# Nanobody variants against a Rhodobacterales thioesterase domain-containing protein

The target is a thioesterase domain-containing protein from Rhodobacterales, and the sequence used here may be one domain of it. The site spans a set of strands, where hydrophobic and charged side chains intermingle, and an adjoining acidic loop.

Target sequence: MSADKTGIAREFMDSIPQARALRLELLEVTDGAAVLRLPYDPEIVGDPETGVIHGGAVSTLMDSCCGTAVIAHPGNPGATATISLRIDYLRAAAPGQAVTARAECFHVTRSVAFVRATAHDDETGCPVAMATGTFTVEARQ

Starting nanobody: QLQLVESGGGLVQAGGSMRLSCAASRNVDLDVAGWHRQAPGKQRELVAKIFFRYLDYADSVKGRFTISRDNTKNTVYLQMNSLKVEDTAVYYCAAASADTFEGYWGQGTQVTVSS

This is the structural model for those sequences.
Amino acid sequence: MSADKTGIAREFMDSIPQARALRLELLEVTDGAAVLRLPYDPEIVGDPETGVIHGGAVSTLMDSCCGTAVIAHPGNPGATATISLRIDYLRAAAPGQAVTARAECFHVTRSVAFVRATAHDDETGCPVAMATGTFTVEARQ
Amino acid sequence: QLQLVESGGGLVQAGGSMRLSCAASRNVDLDVAGWHRQAPGKQRELVAKIFFRYLDYADSVKGRFTISRDNTKNTVYLQMNSLKVEDTAVYYCAAASADTFEGYWGQGTQVTVSS
């Protein structure tokens, strides 16, 4: 795990207000891939009677994770922003559990990066959500 | 088609050690893997997990159990040290592949810790 990529990833995440508000945690960053965790917080509950977190929190986790994967890509993009992200929600995340996502930037053209991601809670054999998307790529200054 | 097969369970005295193995029936990435356990009358709980390179443990087993993976054997292990009677349970292996988005569960192996 490269310390240079870890610092770049943290700076990128610090630039995203929603990632800070949700207190997203950077668990891992490698070439073109990142792992983020959304800690469980009663304040992000969408349904207070069940404790189920809001789907928007999962969306933010996956979008932030994908953007981090793009920034971590060996092509060294200077900046990135979401063009498209399709998220398939397979089930509600279990109340009281963190959600962990991994994203991979698997292809980069001159101006577009392609990403995929998966999200899990503690039920390791059953994903919560999966995503595919595209992101802008800016050349480094 | 893809099967996860647990092995290594059995009877052990408190304070002892045991290693569980979980082998995939074919060559597949075990990007997300974990050990769960269910004691009689209790809900199934996560014991340890691998999420790509990230490892996490239930508080009750931290420092005593170690999860690991050998990609050359398509196998996930759970090393259990300093076993206690409360560790008695059926232990289940679960895994998912990022490539297929499919999840799999093993049939379970009994671990019994006697005092």
């Amino acid at each position: 795990m490269s310390a240079d990529k870890t610092g770049i990833a943290r700076e990128f995440m610090d630039s995203i207000p929603q990632a800070r508000a949700l207190r997203l945690e950077l668990l891992e960053v490698t070439d073109g891939a990142a792992v983020l965790r959304l800690p469980y917080d009663p304040e992000i509950v969408g349904d207070p009677e069940t404790g189920v977190i809001h789907g928007g929190a999962v969306s933010t986790l996956m979008d932030s994770c994908c953007g981090t994967a793009v920034i971590a890509h060996p092509g060294n993009p200077g900046a990135t922003a979401t063009i498209s992200l399709r998220i398939d929600y397979l089930r509600a995340a279990a109340p009281g559990q963190a959600v962990t996502a991994r994203a991979e930037c698997f292809h980069v053209t001159r101006s577009v990066a392609f990403v995929r991601a998966t999200a899990h809670d503690d039920e390791t054999g059953c994903p919560v959500a999966m995503a595919t998307g595209t992101f802008t790529v800016e050349a480094r200054q | 088609q893809l099967q996860l097969v647990e092995s290594g369970g059995g009877l052990v005295q408190a304070g002892g050690s045991m290693r569980l193995s979980c082998a995939a029936s074919r060559n597949v990435d075990l990007d997300v893997a974990g050990w769960h356990r269910q004691a009689p009358g209790k809900q199934r709980e996560l014991v340890a997990k691998i999420f790509f390179r990230y490892l996490d443990y239930a508080d009750s087993v931290k420092g005593r159990f170690t999860i690991s993976r050998d990609n050359t054997k398509n196998t996930v292990y759970l090393q259990m040290n300093s076993l206690k009677v409360e560790d008695t349970a059926v232990y289940y292996c679960a895994a998912a592949s990022a490539d297929t988005f499919e999840g799999y569960w093993g049939q379970g192996t009994q671990v019994t810790v006697s005092s």

All structures and binding effects described here are computed predictions, and none is a laboratory measurement. Residues are numbered sequentially along each chain, without an antibody numbering scheme.

In the starting model, the nanobody's CDR2 lies across the strands, while its framework meets target loop residues D122, E123 and T124. CDR1 touches target H120, and CDR3 reaches target M130. Each trial edits the best nanobody so far, called the parent, and is ranked against it.

## Trial 1: F51L/F101L

F51 in CDR2 rests against target V35, T100, A101, R102 and H120, and F101 in CDR3 against target M130. With leucine at both positions, the variant ranks far worse and is dropped.

It has no reliable predicted pose. Leucine is hydrophobic but lacks a broad, flat ring, so lost packing at either position is a possible cause.

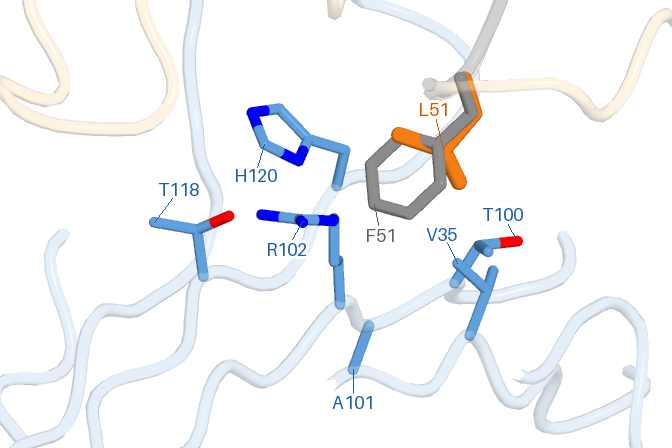
Binder edit F51L, with the old side chain gray, the new one orange, and target V35, T100, A101, R102, T118 and H120 blue. In every panel, a dashed line is a polar contact in that particular model; a bond that most other predictions lack is treated as absent in the text.

## Trial 2: D31G/F52I

D31 in CDR1 has no consistent target contact, while F52 in CDR2 leans on target R102 and T118. The pair ranks better, and both edits are carried forward.

G31 grazes target R102, and I52 fits against target E28, A33, V35 and R102. Binder V32 gains contact with target R102 as binder F51 loses it, and binder K49 hydrogen-bonds to the backbone of target D121. A compact, branched side chain may suit the surface around target V35, though glycine could also contribute.

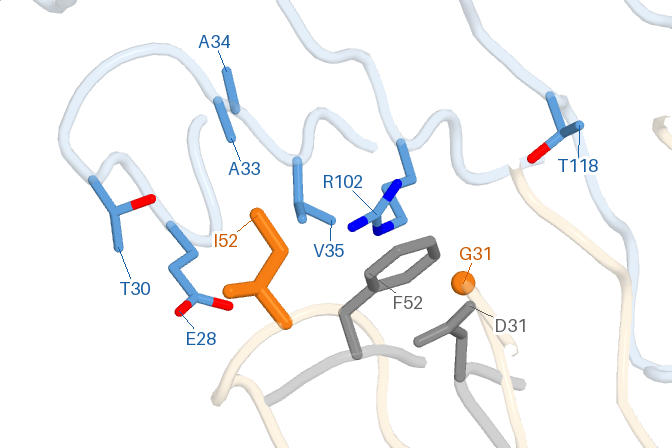
Binder edits F52I and D31G with target E28, A33, V35, R102 and T118.

## Trial 3: R53D/F101L

In this parent, R53 in CDR2 makes a backbone hydrogen bond to target E28, and F101 covers target R116, T118, M130 and T132. The edited design ranks far worse, so the parent stays.

No dependable pose emerges. Aspartate would bring negative charge toward target E28, and leucine may cover the M130 patch less fully, but their effects cannot be separated.

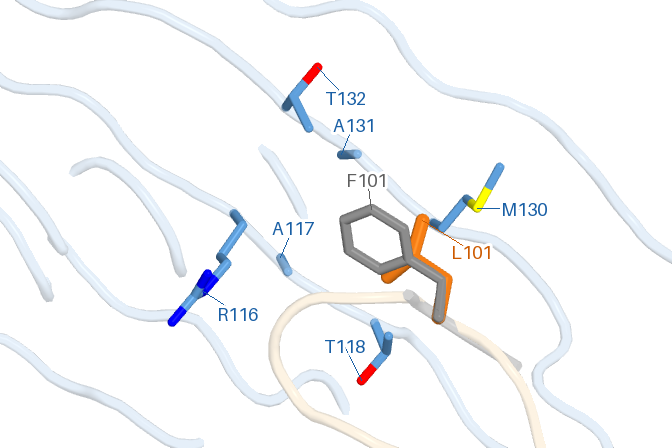
Binder edit F101L, overlaid on the parent's pose, with target R116, T118, M130 and T132.

## Trial 4: R53H/Y54F

Both CDR2 residues form backbone hydrogen bonds to target E28, and Y54 also lies against target L27 and E28. This combination ranks far worse and is set aside.

Those contacts persist, and H53 adds packing and a hydrogen bond to target E28, so the contacts do not explain the drop. Losing arginine's positive charge or tyrosine's hydroxyl may matter.

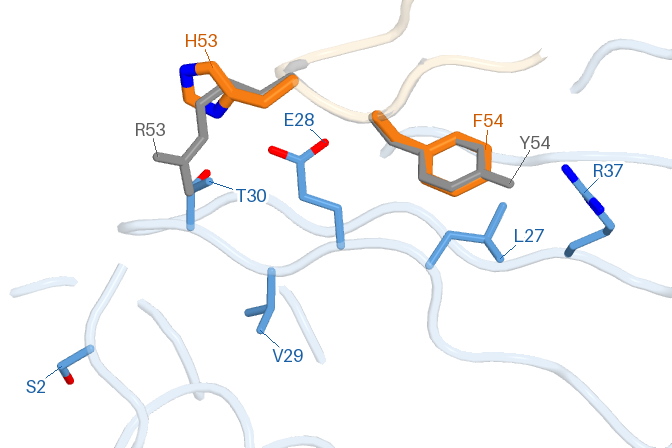
Binder edits Y54F and R53H with target L27, E28 and R37.

## Trial 5: A94P/Y104L

At the two ends of CDR3, A94 sits against target T124 and Y104 brushes target G125. The result ranks worse, and neither edit is kept.

P94 makes a backbone hydrogen bond to target T124 and meets G125, while L104 stays peripheral. Binder K49 loses its bond to target D121. Proline's rigidity may alter how the nanobody seats against the loop.

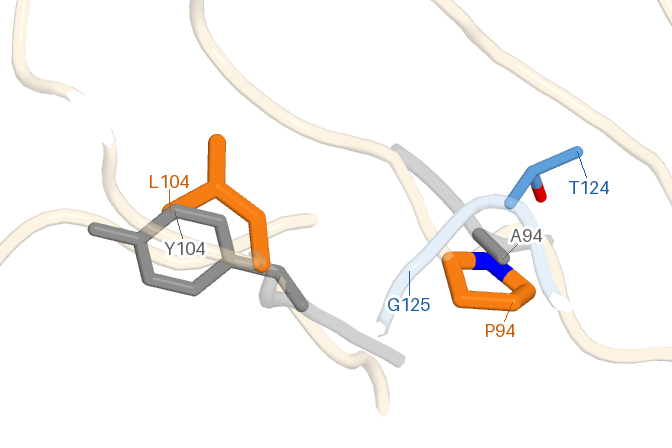
Binder edits A94P and Y104L with target T124 and G125.

## Trial 6: G31H/A33L

These small CDR1 residues make only glancing contacts, G31 with target R102 and A33 with target T124. Enlarging both gives a design that ranks far worse, and the parent stands.

The variant cannot be placed with confidence. Leucine may crowd the nanobody's own fold or the target loop, or histidine may fit poorly beside target R102.

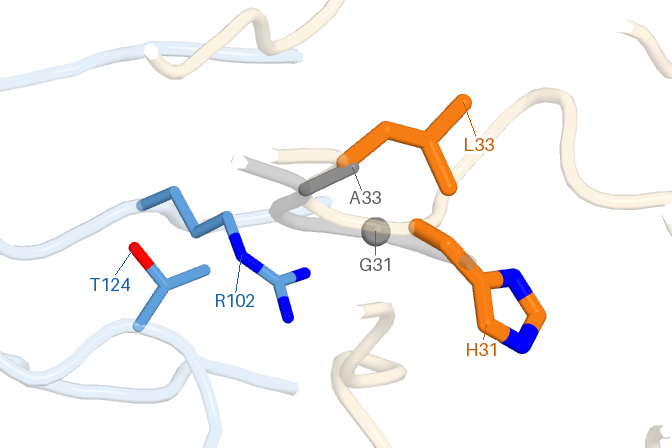
Binder edits G31H and A33L with target R102 and T124.

## Trial 7: A96F/Y104G

In CDR3, A96 contacts target P127, and Y104 just reaches target G125. This variant ranks better and becomes the parent.

F96 spreads across target T118, H120, P127 and M130, while G104 remains marginal. Binder D29 gains a salt bridge to target R102 and binder G34 a backbone hydrogen bond to target T124, although the bridge from binder R44 to target E123 disappears. The ring plausibly fills space that alanine leaves open, but the trial does not isolate it.

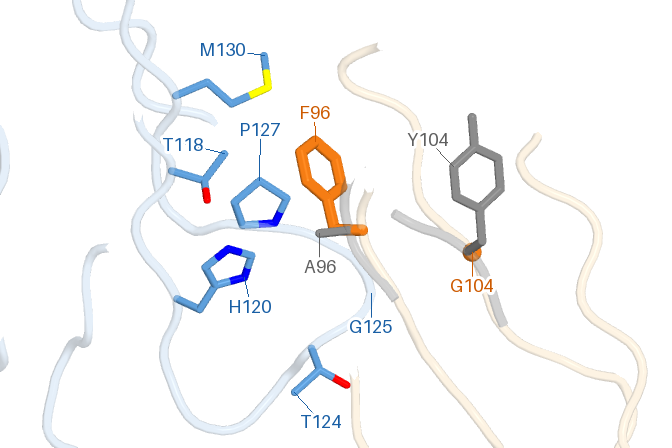
Binder edits A96F and Y104G with target T118, H120, G125, P127 and M130.

## Trial 8: F51V/G104Y

F51 lies on target V35, T100, R102 and H120, and G104 skims target G125. With valine at 51 and tyrosine restored at 104, the design ranks better, and both edits go forward.

V51 keeps target V35 and R102, and Y104 makes little contact. Binder K49 now hydrogen-bonds to target T100, and binder R53 forms a salt bridge with target E28, while the backbone bonds from R53 and Y54 to E28 are lost. The smaller side chain may let CDR2 settle differently, or tyrosine may support CDR3.

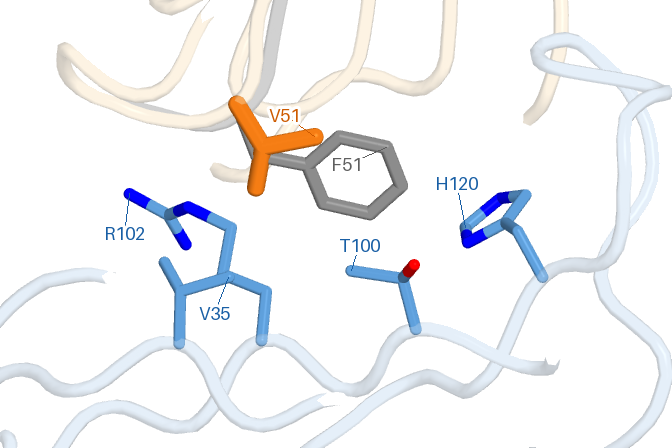
Binder edit F51V with target V35, T100, R102 and H120.

## Trial 9: D29L/F101S

D29 in CDR1 forms a salt bridge with target R102, and F101 rests on target M130. Replacing them ranks worse, leaving the parent in place.

L29 finds no steady partner, S101 hardly reaches target M130, and binder A94 loses its backbone bond to target T124. The lost charge pair and the lost hydrophobic cover could each contribute.

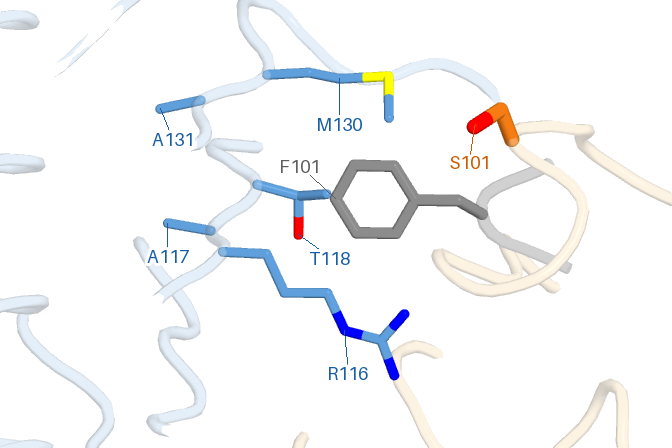
Binder edit F101S with target R116, T118 and M130.

## Trial 10: G31D/S97D

G31 lightly touches target R102, while S97 in CDR3 has no stable target contact. The double aspartate variant ranks worse and is not kept.

D31 forms a salt bridge with target R102, but binder D29 loses its own, and D97 finds no partner. Binder V32 loses its packing, and A94 its backbone bond, to target T124. The new bridge seems merely to replace an existing one, while the added negative charge may be unwelcome at a partly acidic site.

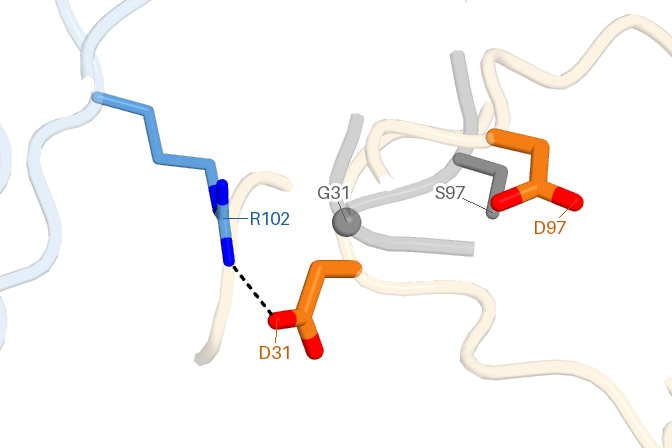
Binder edits G31D and S97D with target R102.

## Trial 11: A98W/F101H

A98 in CDR3 lies at the fringe of target R102 and R116, and F101 contacts target M130. The variant ranks about the same, so the parent is retained.

W98 lies across target R116, A117, T118 and M130, and H101 keeps the M130 contact. The wider footprint brings no net predicted gain, perhaps because the edits offset each other or because neither matters much.

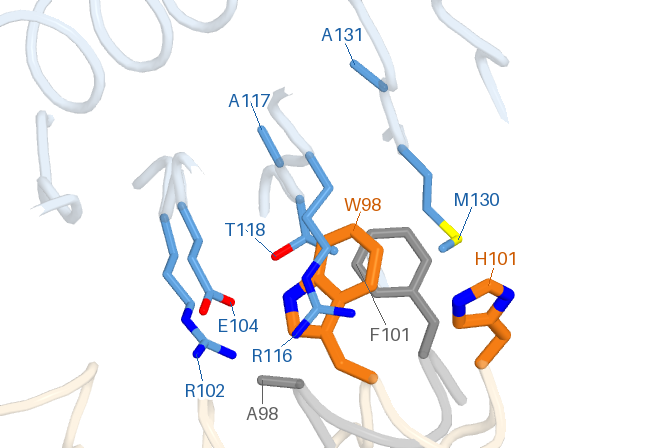
Binder edits A98W and F101H with target R116, A117, T118 and M130.

## Trial 12: A98G/G103A

Both CDR3 residues are marginal to the interface, A98 near target R102 and R116, and G103 near target G125. The pair ranks far worse and is discarded.

G98 still grazes target R116, and A103 presses on target G125. These small contact changes do not account for so large a drop. Moving a glycine may change the preferred shape of CDR3.

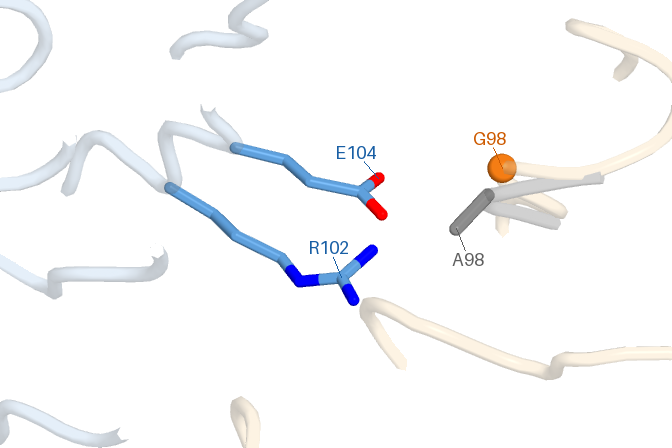
Binder edit A98G with target R102 and E104.

## Trial 13: I52F/R53D

I52 fits against target E28, V35 and R102, and R53 makes a salt bridge with target E28. The design ranks far worse with these edits, and the parent holds.

F52 retains only target R102, and D53 puts its negative charge beside target E28. Binder D29 loses its bridge to target R102, though binder K49 gains one to target D122. Repulsion and poorer packing are both likely contributors.

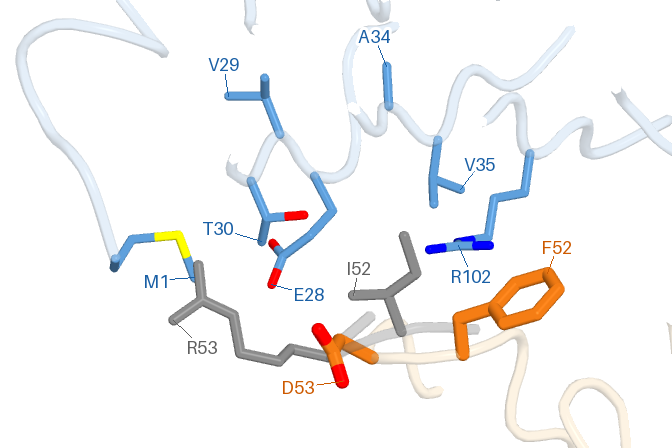
Binder edits I52F and R53D with target E28, V35 and R102.

## Trial 14: F101L/G103A

F101 sits on target M130, and G103 brushes target G125. Together the edits rank worse, and neither is adopted.

L101 scarcely reaches target M130, while A103 moves against target G125. Reduced cover or a more constrained backbone could be responsible. G103A fares worse alongside A98G on this same parent, which suggests that glycine at 98 has a cost of its own.

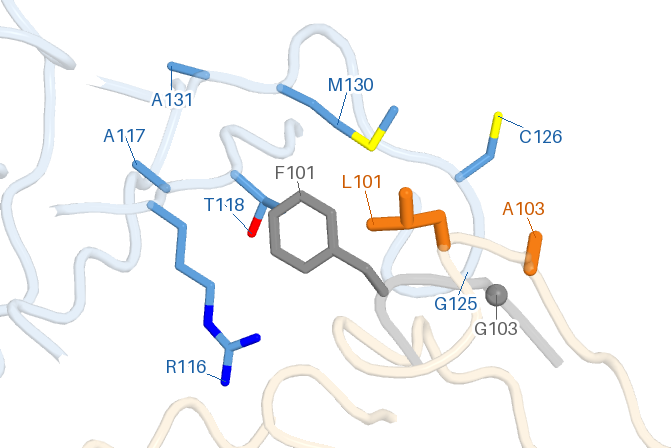
Binder edits F101L and G103A with target G125, C126 and M130.

## Trial 15: G34V/Y104R

G34 in CDR1 makes a backbone hydrogen bond to target T124, and Y104 only skirts target G125. This variant ranks far worse and is dropped.

Its pose is too uncertain for contacts to be read. A side chain at 34 may obstruct the close approach of the target loop, although arginine at 104 may share the blame.

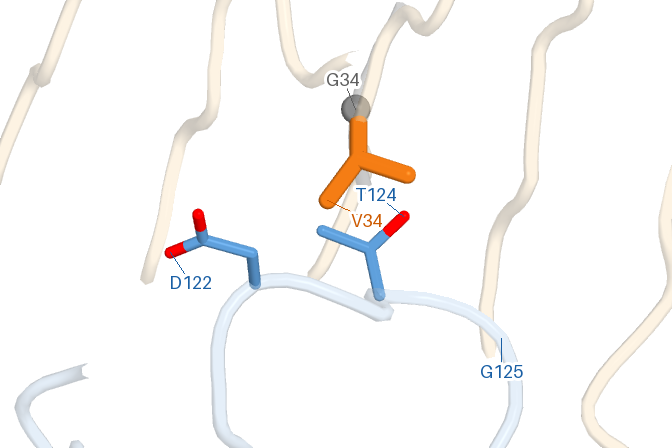
Binder edit G34V, overlaid on the parent's pose, with target D122, T124 and G125.

## Trial 16: F96A/G103D

F96 covers target T118, H120, P127 and M130, while G103 lightly meets target G125. The outcome is a far worse ranking, and the parent remains.

No trustworthy pose is predicted. Alanine would uncover much of that patch, and aspartate adds bulk and negative charge near the acidic loop. Earlier parents dock with A96, so the missing ring may not be the whole explanation.

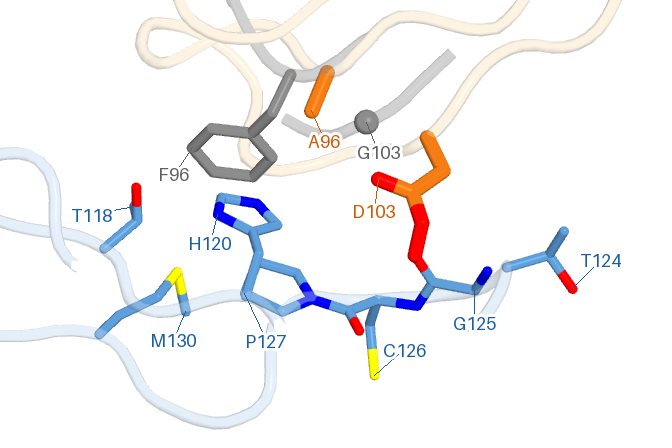
Binder edits F96A and G103D with target T118, H120, G125, P127 and M130.

## Trial 17: G34R/A98G

G34 makes its backbone bond to target T124, and A98 is in faint contact with target R102 and R116. The edited nanobody ranks far worse and is not carried forward.

Its placement is unresolved. Like valine, arginine at 34 may leave too little room for the loop, but A98G also appears in another far worse variant, so either edit could be at fault.

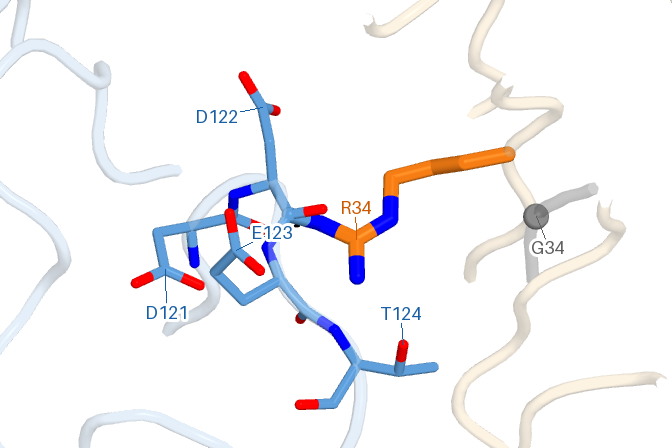
Binder edit G34R with target D121, D122, E123 and T124.

## The resulting design: D31G/F51V/F52I/A96F

The design from trial 8 is the best overall. It ranks far better than the start, and its interface is predicted with confidence.

Final nanobody: QLQLVESGGGLVQAGGSMRLSCAASRNVDLGVAGWHRQAPGKQRELVAKIVIRYLDYADSVKGRFTISRDNTKNTVYLQMNSLKVEDTAVYYCAAFSADTFEGYWGQGTQVTVSS

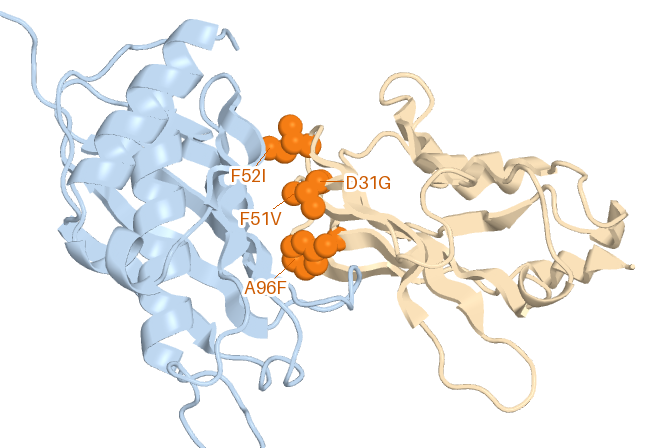
The final complex, with the target pale blue, the binder pale orange, and side chains that differ from the start as orange spheres.

## What this target wants from a binder

Because every trial pairs its edits, preferences at single positions are inferences. On the strands, the predictions favor compact, branched hydrophobic residues at binder 51 and 52, against target V35 and R102. They favor rings in CDR3, with F96 over target T118, H120, P127 and M130, and F101 beside M130. Around this core they favor complementary polar groups: binder R53 with target E28, binder D29 with target R102, and binder Y54 with target R37.

At the acidic loop, the predictions favor a close approach. Binder G34, H36 and A94 hydrogen-bond to target T124, and framework L46 and W105 meet target D122 and E123, respectively.

The rankings argue against enlarging binder G31, A33, G34 or G103, removing the positive charge at 53, or giving up the ring at 96 or 101. Proline at 94 and glycine at 98 also appear only in variants that rank worse, possibly because they disturb the shape of CDR3.